Side-chain edits at the interface between an antibody Fv and ZapA

The target is cell division protein ZapA from a Bacteroidota bacterium.

Target sequence: MKDKLSIKVSIAGRIYPVTIERSEEENVRKAVKAINEKVSDYEKNFDIKDRQDLLAMASLNFASKSVELEHSSHKDERSILDRLEKADKLISAELGR

Starting Fv, with heavy (HC) and light (LC) chains each numbered sequentially: VH: QVQLQESGAEVMKPGASVKISCKATGYSITDGVMEWVKQRPGHGLEWIGEIYPRLGKTYYNEKFKGKATFTADTSSNTAYMQLSSLTSEDSAVYYCARLTVDDTYWGQGTTLTVSS VL: DIELTQSPATLSVTPGDSVSLSCRASQSIDDELHWYQQKSHESPRLLIKYATTLHSGIPSRFSGSGSGTDFTLSINSVETEDFGMYFCQQGYYVSSTFGGGTKLEIK

Predicted complex (target, then binder):
Amino acid sequence: MKDKLSIKVSIAGRIYPVTIERSEEENVRKAVKAINEKVSDYEKNFDIKDRQDLLAMASLNFASKSVELEHSSHKDERSILDRLEKADKLISAELGR
Amino acid sequence: QVQLQESGAEVMKPGASVKISCKATGYSITDGVMEWVKQRPGHGLEWIGEIYPRLGKTYYNEKFKGKATFTADTSSNTAYMQLSSLTSEDSAVYYCARLTVDDTYWGQGTTLTVSS
Amino acid sequence: DIELTQSPATLSVTPGDSVSLSCRASQSIDDELHWYQQKSHESPRLLIKYATTLHSGIPSRFSGSGSGTDFTLSINSVETEDFGMYFCQQGYYVSSTFGGGTKLEIK
């Protein structure tokens, strides 16, 4: 609570008040910038003017990337665990135990 | 064209309350934030606070908590600021304003005079 | 809370002079600093948005610079219509948003 910060951000041309952890300010502002860049890209490249449609497309884009990133992270964790298990078996065999 | 039309000048006695209106045309007040600003003669602009009608949120400068109250009527597309327990320190011009990323829109100002 | 400190409080100049007005923020507001002009008995008028972007319809003799905490409004060759008050405003935080102003007056 003590480290809360109330900031103003613009998303797709509308200003919102957002209360965040002070430590998260940089990341939140980077995220807002990324959203607005994507919205601008959709508006220009697909001639979409409706704010809800623009935000829906941007939301789908970022959510798809998040799911992909989450899947890759789980895959990497499993691969690391598999490698550690193989190493443990090899070490155990070398020691004759 | 976006326009903000404020209510007319008011002359009030100390201790009274006043309600200033800000009627928007050319956009819906639910599409953003409405700012309220005080300016005493020969002074700078002093932020009173703001209202987000769609979100149902209000934010006040600490100096104006208990003094100013914001409301909005979406059916008439009008924002309101009530000032209570008036004193001579409340004599000023009061603006409503819409500040967007592309432009700013200001009411014409409402002059409030508090005297006995 | 964010404080915006404008200096000088008053600038007395002759038409044709070039001037710079300063606005300093008490903590970083990135580029979310906007400049307004206010003439006597009028509402404020947006001049510069996001520290450096000239607003539509504003003469090119106006320019803005700076980021973070130190910002400058420059007027190249002041015209008689430019005399009045100049305010900076921050849009980065929910709090007090305006500087105290600089009065530009004829010498």

Nothing here is measured; all structures and effects on binding are computed predictions.

1. The first edit changes HC tyrosine 59 to glutamate in CDR-H2, and the predicted interaction with the target suffers. The tyrosine ring rests against ZapA Pro17, whereas the variant cannot be placed on the target with confidence. A charged carboxylate is probably a poor substitute beside the nonpolar proline ring. The starting design remains the parent sequence.

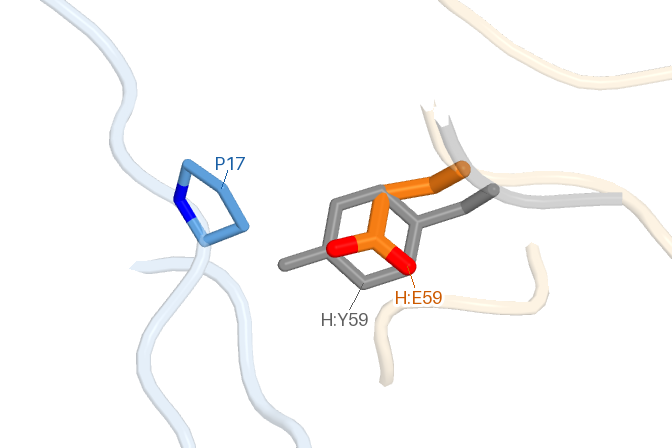
HC tyrosine 59 to glutamate beside ZapA Pro17, with the old side chain gray, the new one orange and the target blue. In every panel, a dashed line is a polar contact in that particular model; the text follows the consensus of the predictions, so the two can differ.

2. This variant changes HC glutamate 50 to aspartate and tyrosine 52 to valine in CDR-H2, and threonine 100 to tryptophan in CDR-H3. Due to these edits, the modelled interaction is severely undermined. In the parent sequence, HC Glu50 forms a salt bridge with ZapA Lys8, HC Tyr52 covers ZapA Ile15, Tyr16 and Pro17, and HC Thr100 grazes Ile15. No reliable complex emerges for the variant. A shorter acid, a lost ring or added bulk could each be responsible, and none is kept.

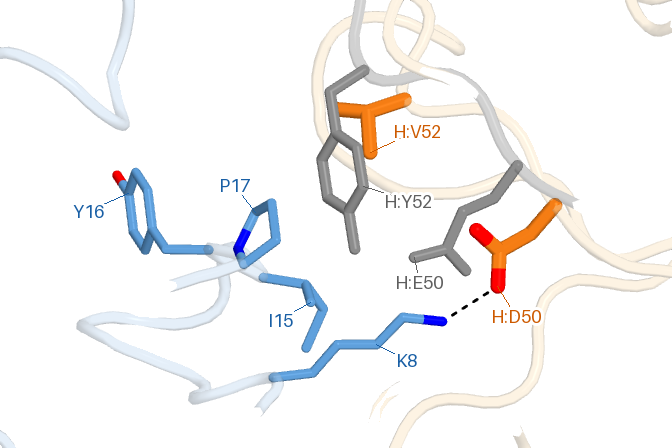
HC tyrosine 52 to valine and glutamate 50 to aspartate, with ZapA Lys8, Ile15, Tyr16 and Pro17.

3. HC valine 33 to isoleucine, HC tyrosine 59 to methionine and LC histidine 55 to glutamine together give a variant classified as enhancing predicted affinity. In CDR-H1, Ile33 reaches ZapA Ile15 and Pro17, where valine has no lasting contact. HC Met59 gives up Pro17 and skims ZapA Ser6, while LC position 55, in CDR-L2, has no steady partner either way. Elsewhere, HC Lys57 gains a hydrogen bond to the Pro17 backbone and HC Leu99 meets ZapA Lys8 and Ile15, but HC Asp31 loses its salt bridge to ZapA Arg14 and HC Leu55 its packing against Pro17. Better filling by isoleucine is a plausible cause, although it is not isolated. This variant becomes the parent sequence.

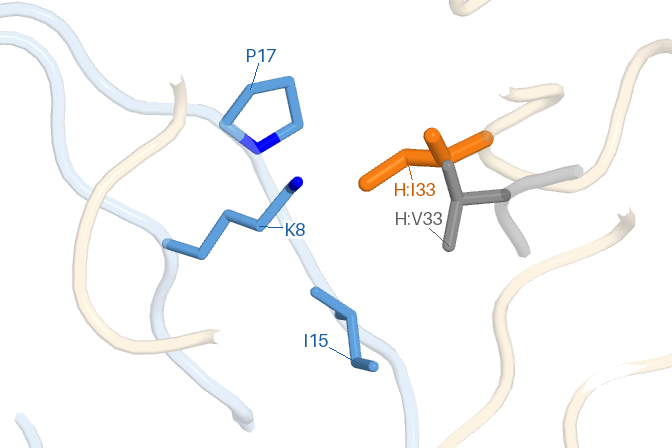
HC valine 33 to isoleucine, with ZapA Lys8, Ile15 and Pro17.

4. With HC tyrosine 52 changed to tryptophan, the computed interaction suffers. Both rings lie against ZapA Tyr16 and Pro17, and HC Asp31 even regains its salt bridge to ZapA Arg14. The contacts do not explain the decline, and tyrosine stays.

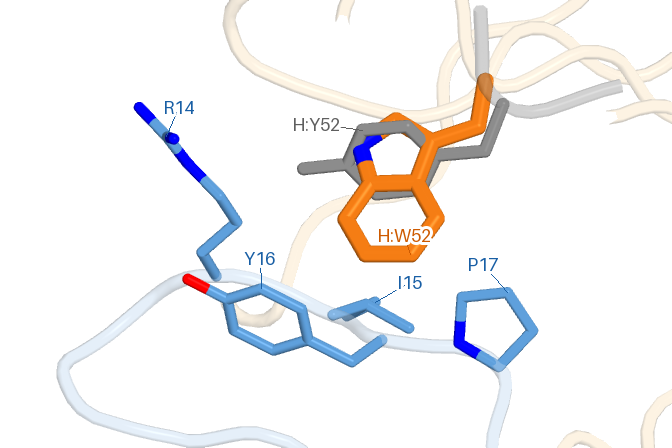
HC tyrosine 52 to tryptophan, with ZapA Arg14 through Pro17.

5. The next edits are HC leucine 55 to isoleucine in CDR-H2, HC valine 101 to asparagine in CDR-H3 and LC tyrosine 93 to phenylalanine in CDR-L3. Together they greatly undermine the predicted interaction. Beforehand, HC Leu55 brushes ZapA Tyr16, HC Val101 sits against ZapA Gly13 and Ile15, and LC Tyr93 lies across ZapA Leu5, Ile7 and Glu25, hydrogen bonding to the last. The variant's placement is uncertain. A polar amide beside Ile15 or the missing hydroxyl may contribute, and the set is discarded.

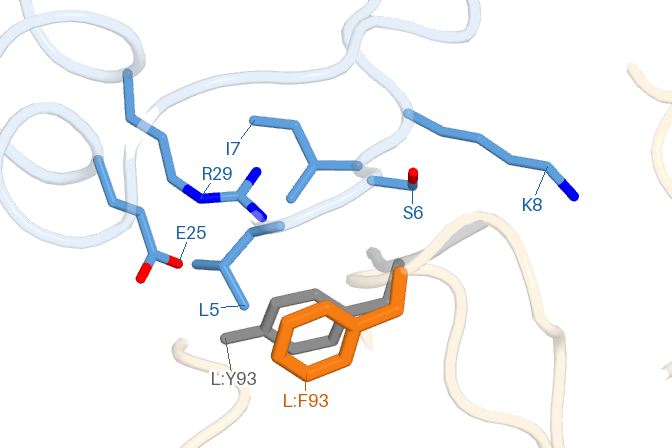
LC tyrosine 93 to phenylalanine, with ZapA residues including Leu5, Ile7 and Glu25.

6. The variant combining HC aspartate 31 to alanine in CDR-H1 with LC glycine 91 to glutamine and tyrosine 93 to glutamine in CDR-L3 is predicted to be roughly affinity-neutral. HC Ala31 loses a marginal contact with ZapA Arg14, and LC Gln93 keeps only ZapA Leu5 among the tyrosine's partners. LC Gln91, however, hydrogen bonds to ZapA Lys8, which glycine hardly reaches, and HC contacts shift around Lys8, Arg14 and Pro17. Gains and losses may cancel. The parent sequence is unchanged.

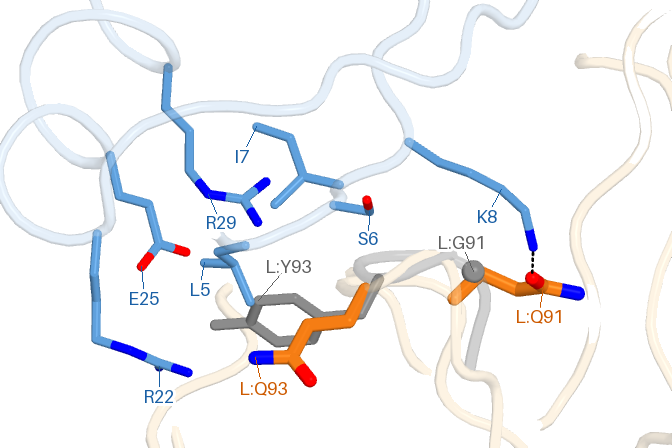
LC tyrosine 93 to glutamine and glycine 91 to glutamine, with ZapA residues including Leu5, Lys8 and Glu25.

7. On changing HC lysine 57 to phenylalanine in CDR-H2, the modelled interaction benefits. The ring preserves packing against ZapA Pro17 but forfeits the hydrogen bond to its backbone, and HC Arg54 no longer sits close to the similarly charged ZapA Arg14. Aromatic faces pair well with proline and cost less to remove from water than lysine, which may outweigh the lost bond. The edit is carried forward.

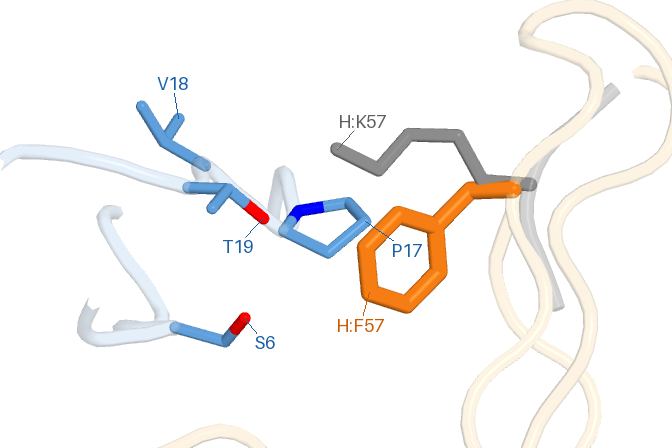
HC lysine 57 to phenylalanine, with ZapA Ser6, Pro17, Val18 and Thr19.

8. HC tyrosine 52 to asparagine is classified as sharply reducing predicted affinity. Tyrosine presses against ZapA Pro17, but asparagine scarcely reaches it. HC Ile33 also loses Pro17 and HC Arg54 again approaches ZapA Arg14, although LC Val94 gains contact with ZapA Lys8. Taken with the tryptophan result, this suggests that the site prefers a ring of about tyrosine's size. Tyrosine is retained.

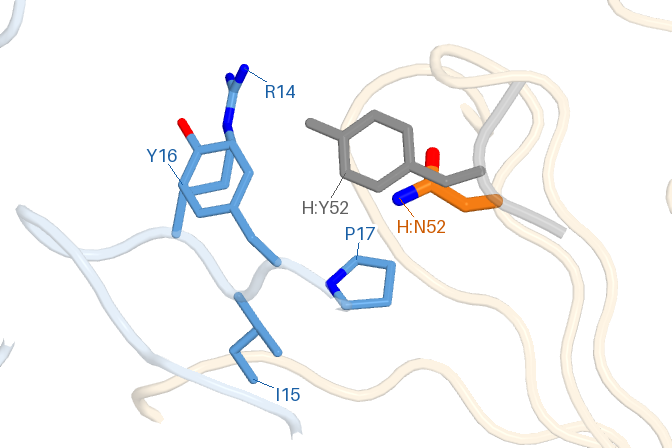
HC tyrosine 52 to asparagine, with ZapA Arg14 through Pro17.

9. This variant carries HC aspartate 31 to glutamate, LC tyrosine 50 to arginine in CDR-L2 and LC glycine 91 to alanine, and its computed classification is affinity-reducing. HC Glu31 turns a faint contact with ZapA Arg14 into a salt bridge, while HC Val101 and the positive HC Arg54 also close in on that residue. LC Arg50 loses the tyrosine's light touch on ZapA Ile15, and LC Ala91, like glycine, only grazes ZapA Lys8. The cause cannot be assigned, but the added salt bridge does not secure a gain. The set is dropped.

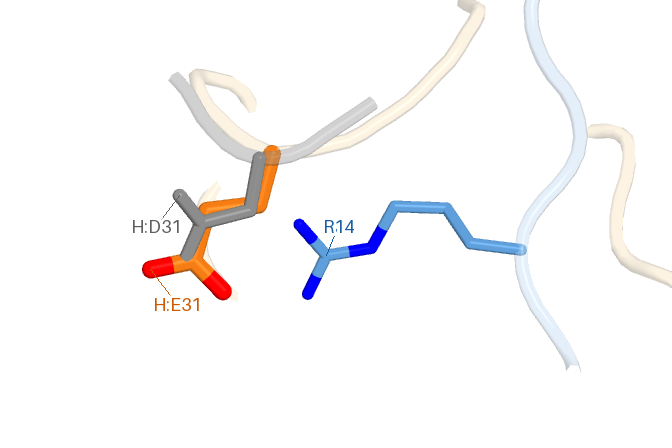
HC aspartate 31 to glutamate, with ZapA Arg14.

10. When HC leucine 55 is changed to tyrosine, the predicted interaction suffers greatly. Leucine lightly touches ZapA Tyr16 and Pro17, whereas tyrosine finds no stable partner. HC Ile33 loses Pro17, and HC Arg54 moves near ZapA Arg14. The larger ring may disturb the neighbouring packing, and leucine stays.

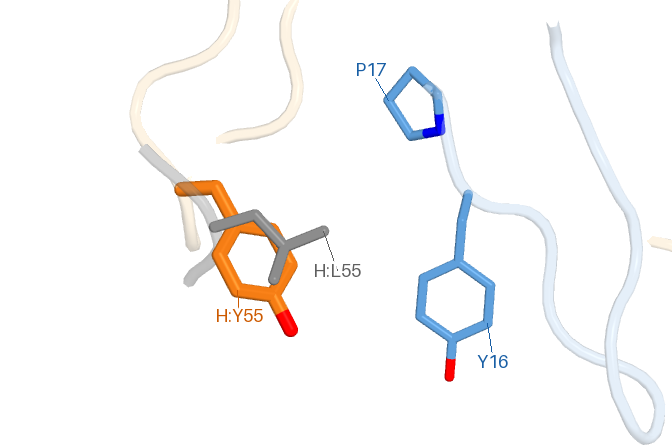
HC leucine 55 to tyrosine, with ZapA Tyr16 and Pro17.

11. Due to HC glutamate 50 to aspartate, LC tyrosine 50 to phenylalanine and LC tyrosine 93 to glutamate, the modelled interaction is severely undermined. The original residues respectively pair with ZapA Lys8, brush Ile15, and cover Leu5, Ile7 and Glu25; the variant has no dependable bound structure. Aspartate may fall short of Lys8, and LC Glu93 may repel ZapA Glu25, but these effects cannot be separated. The parent sequence stands.

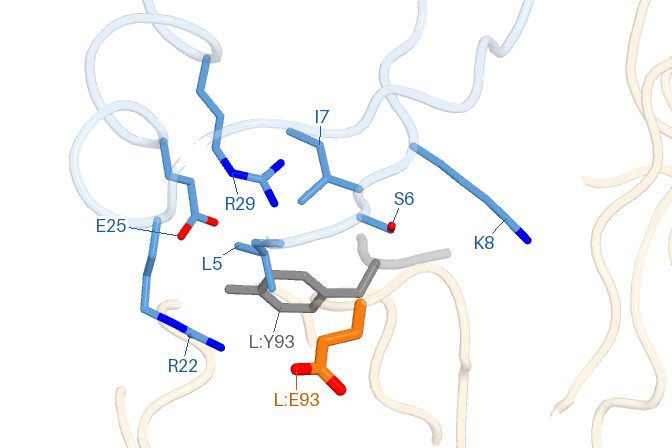
LC tyrosine 93 to glutamate, with ZapA residues including Leu5, Ile7 and Glu25.

12. LC valine 94 to isoleucine, in CDR-L3, is predicted to be affinity-reducing. Both residues form a main-chain hydrogen bond with ZapA Ser6 and nestle against Ser6, Ile7 and Pro17, and isoleucine also meets ZapA Lys8. No lost contact explains the result, although the extra carbon may crowd an already filled site. Valine is kept.

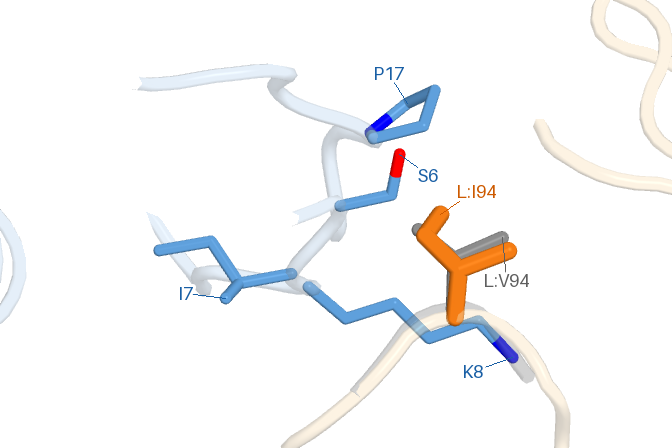
LC valine 94 to isoleucine, with ZapA Ser6, Ile7, Lys8 and Pro17.

13. With LC valine 94 changed to aspartate, the computed interaction suffers heavily. Valine's fit against ZapA Ser6, Ile7 and Pro17 gives way to a complex of uncertain arrangement. Burying a charge against this largely nonpolar patch is probably costly, even with ZapA Lys8 nearby. The edit is rejected.

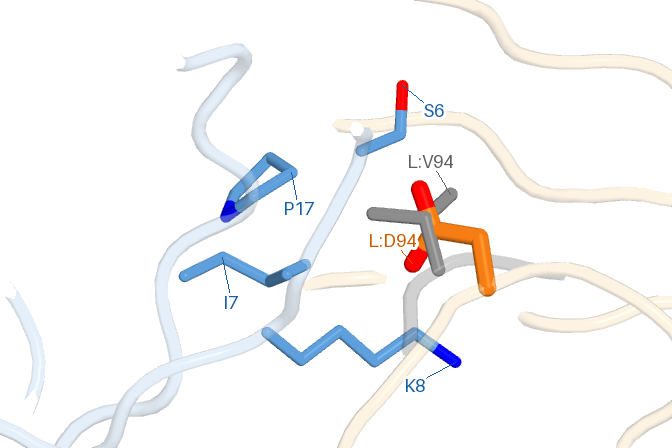
LC valine 94 to aspartate, with ZapA Ser6, Ile7, Lys8 and Pro17.

14. Due to HC aspartate 31 to glutamate, HC threonine 104 to histidine in CDR-H3 and LC serine 95 to histidine in CDR-L3, the predicted interaction is reinforced. HC Glu31 only skims ZapA Arg14, as aspartate does, and the other two positions have no persistent target contact before or after. HC Arg54 also returns to the vicinity of Arg14, so the contacts leave the gain unexplained. All three edits enter the parent sequence.

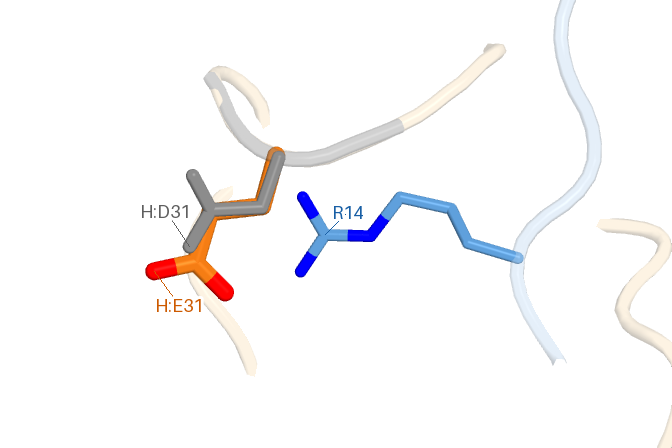
HC aspartate 31 to glutamate, with ZapA Arg14.

15. HC methionine 59 to histidine, HC valine 101 to tyrosine and LC valine 94 to glutamine are together classified as strongly reducing expected affinity. In the parent sequence these residues lie against ZapA Ser6, against Gly13 and Ile15, and against Ser6, Ile7 and Pro17, respectively. The variant cannot be positioned reliably. Added bulk or polarity at these close-fitting sites may be the cause, and none of the edits is kept.

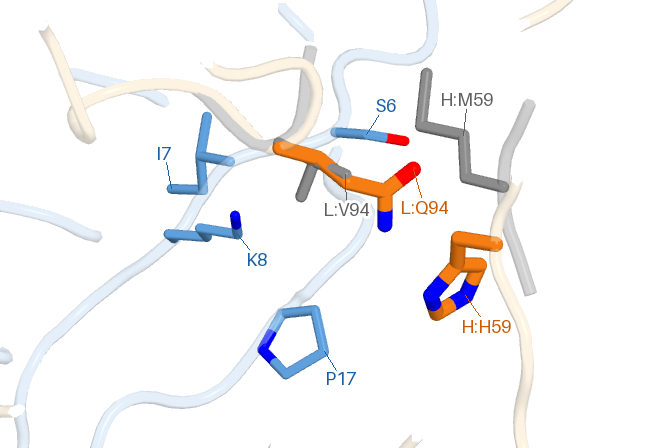
LC valine 94 to glutamine and HC methionine 59 to histidine, with ZapA Ser6, Ile7, Lys8 and Pro17.

16. After HC proline 53 is changed to valine in CDR-H2, the modelled interaction is essentially unaffected. Neither residue engages the target steadily, and the loop appears to tolerate the exchange. Proline remains.

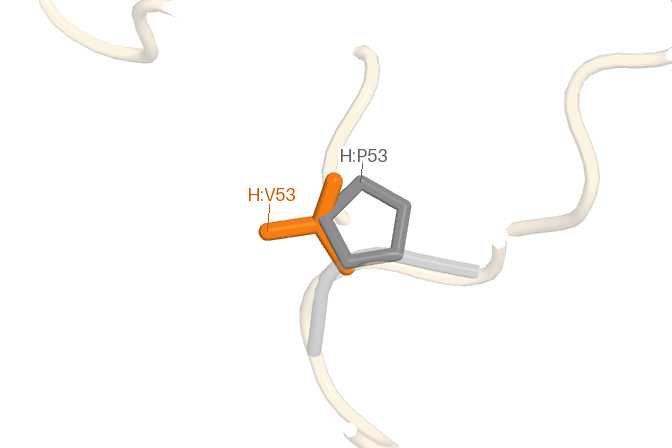
HC proline 53 to valine, with no ZapA residue near enough to be drawn.

17. LC glycine 91 to tyrosine leaves the predicted interaction largely undisturbed. Where glycine hardly meets ZapA Lys8, the ring lies against both Lys8 and Ile15, and HC Ile33 and LC Val94 also gain contact with Lys8. There seems to be room here, but filling it brings no clear advantage, and the edit is not adopted.

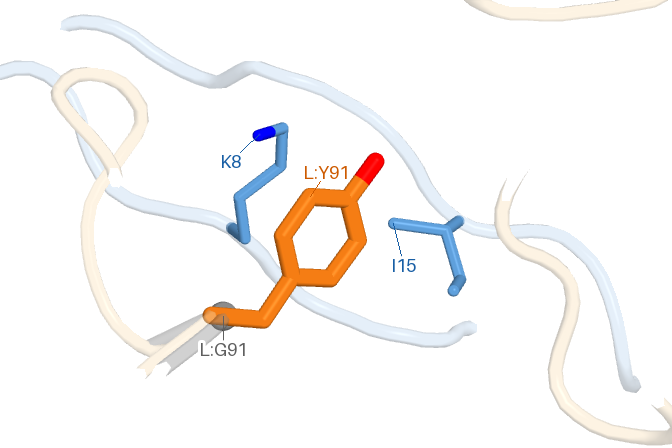
LC glycine 91 to tyrosine, with ZapA Lys8 and Ile15.

The best design is variant 14, which has a confidently modelled interface and is predicted to bind far better than the start. It carries HC Glu31, Ile33, Phe57, Met59 and His104, with LC Gln55 and His95.

Final sequence: VH: QVQLQESGAEVMKPGASVKISCKATGYSITEGIMEWVKQRPGHGLEWIGEIYPRLGFTMYNEKFKGKATFTADTSSNTAYMQLSSLTSEDSAVYYCARLTVDDHYWGQGTTLTVSS VL: DIELTQSPATLSVTPGDSVSLSCRASQSIDDELHWYQQKSHESPRLLIKYATTLQSGIPSRFSGSGSGTDFTLSINSVETEDFGMYFCQQGYYVHSTFGGGTKLEIK

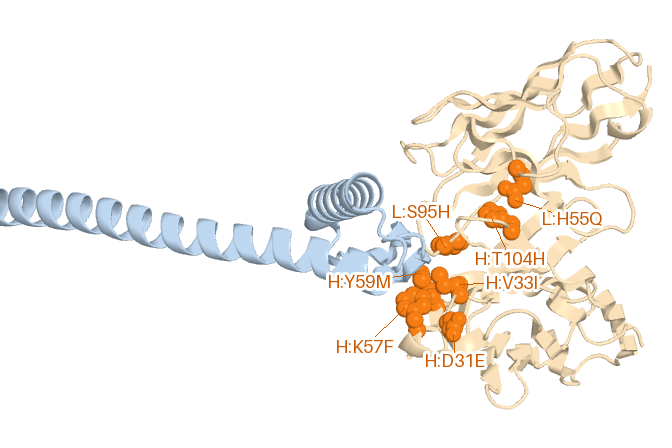
The final complex, with ZapA pale blue, the Fv pale orange and side chains that differ from the start as orange spheres.

The predictions favor closely fitted, largely nonpolar cover for the ZapA strand bearing Ile15, Tyr16 and Pro17. Single edits support phenylalanine at HC 57, tyrosine at HC 52 and leucine at HC 55, while the case for aliphatic HC Ile33 and Val101 rests on combined edits. On the strand bearing ZapA Ser6 and Lys8, the favored design retains salt bridges from HC Glu35 and Glu50 to Lys8, main-chain hydrogen bonds from LC Tyr92 and Val94, and uncharged HC Met59 against Ser6. LC Tyr92 and Tyr93 also hydrogen bond to ZapA Arg29 and Glu25, respectively, and compact valine is the preferred residue among those tried at LC 94.

The predictions disfavor acids at HC 59 and LC 94, a larger ring or a small polar residue at HC 52, and a bulky ring at HC 55. Shortening HC Glu50 is also suspect, though never examined alone. Additional contact with ZapA Lys8 or Arg14 does not by itself improve predicted binding.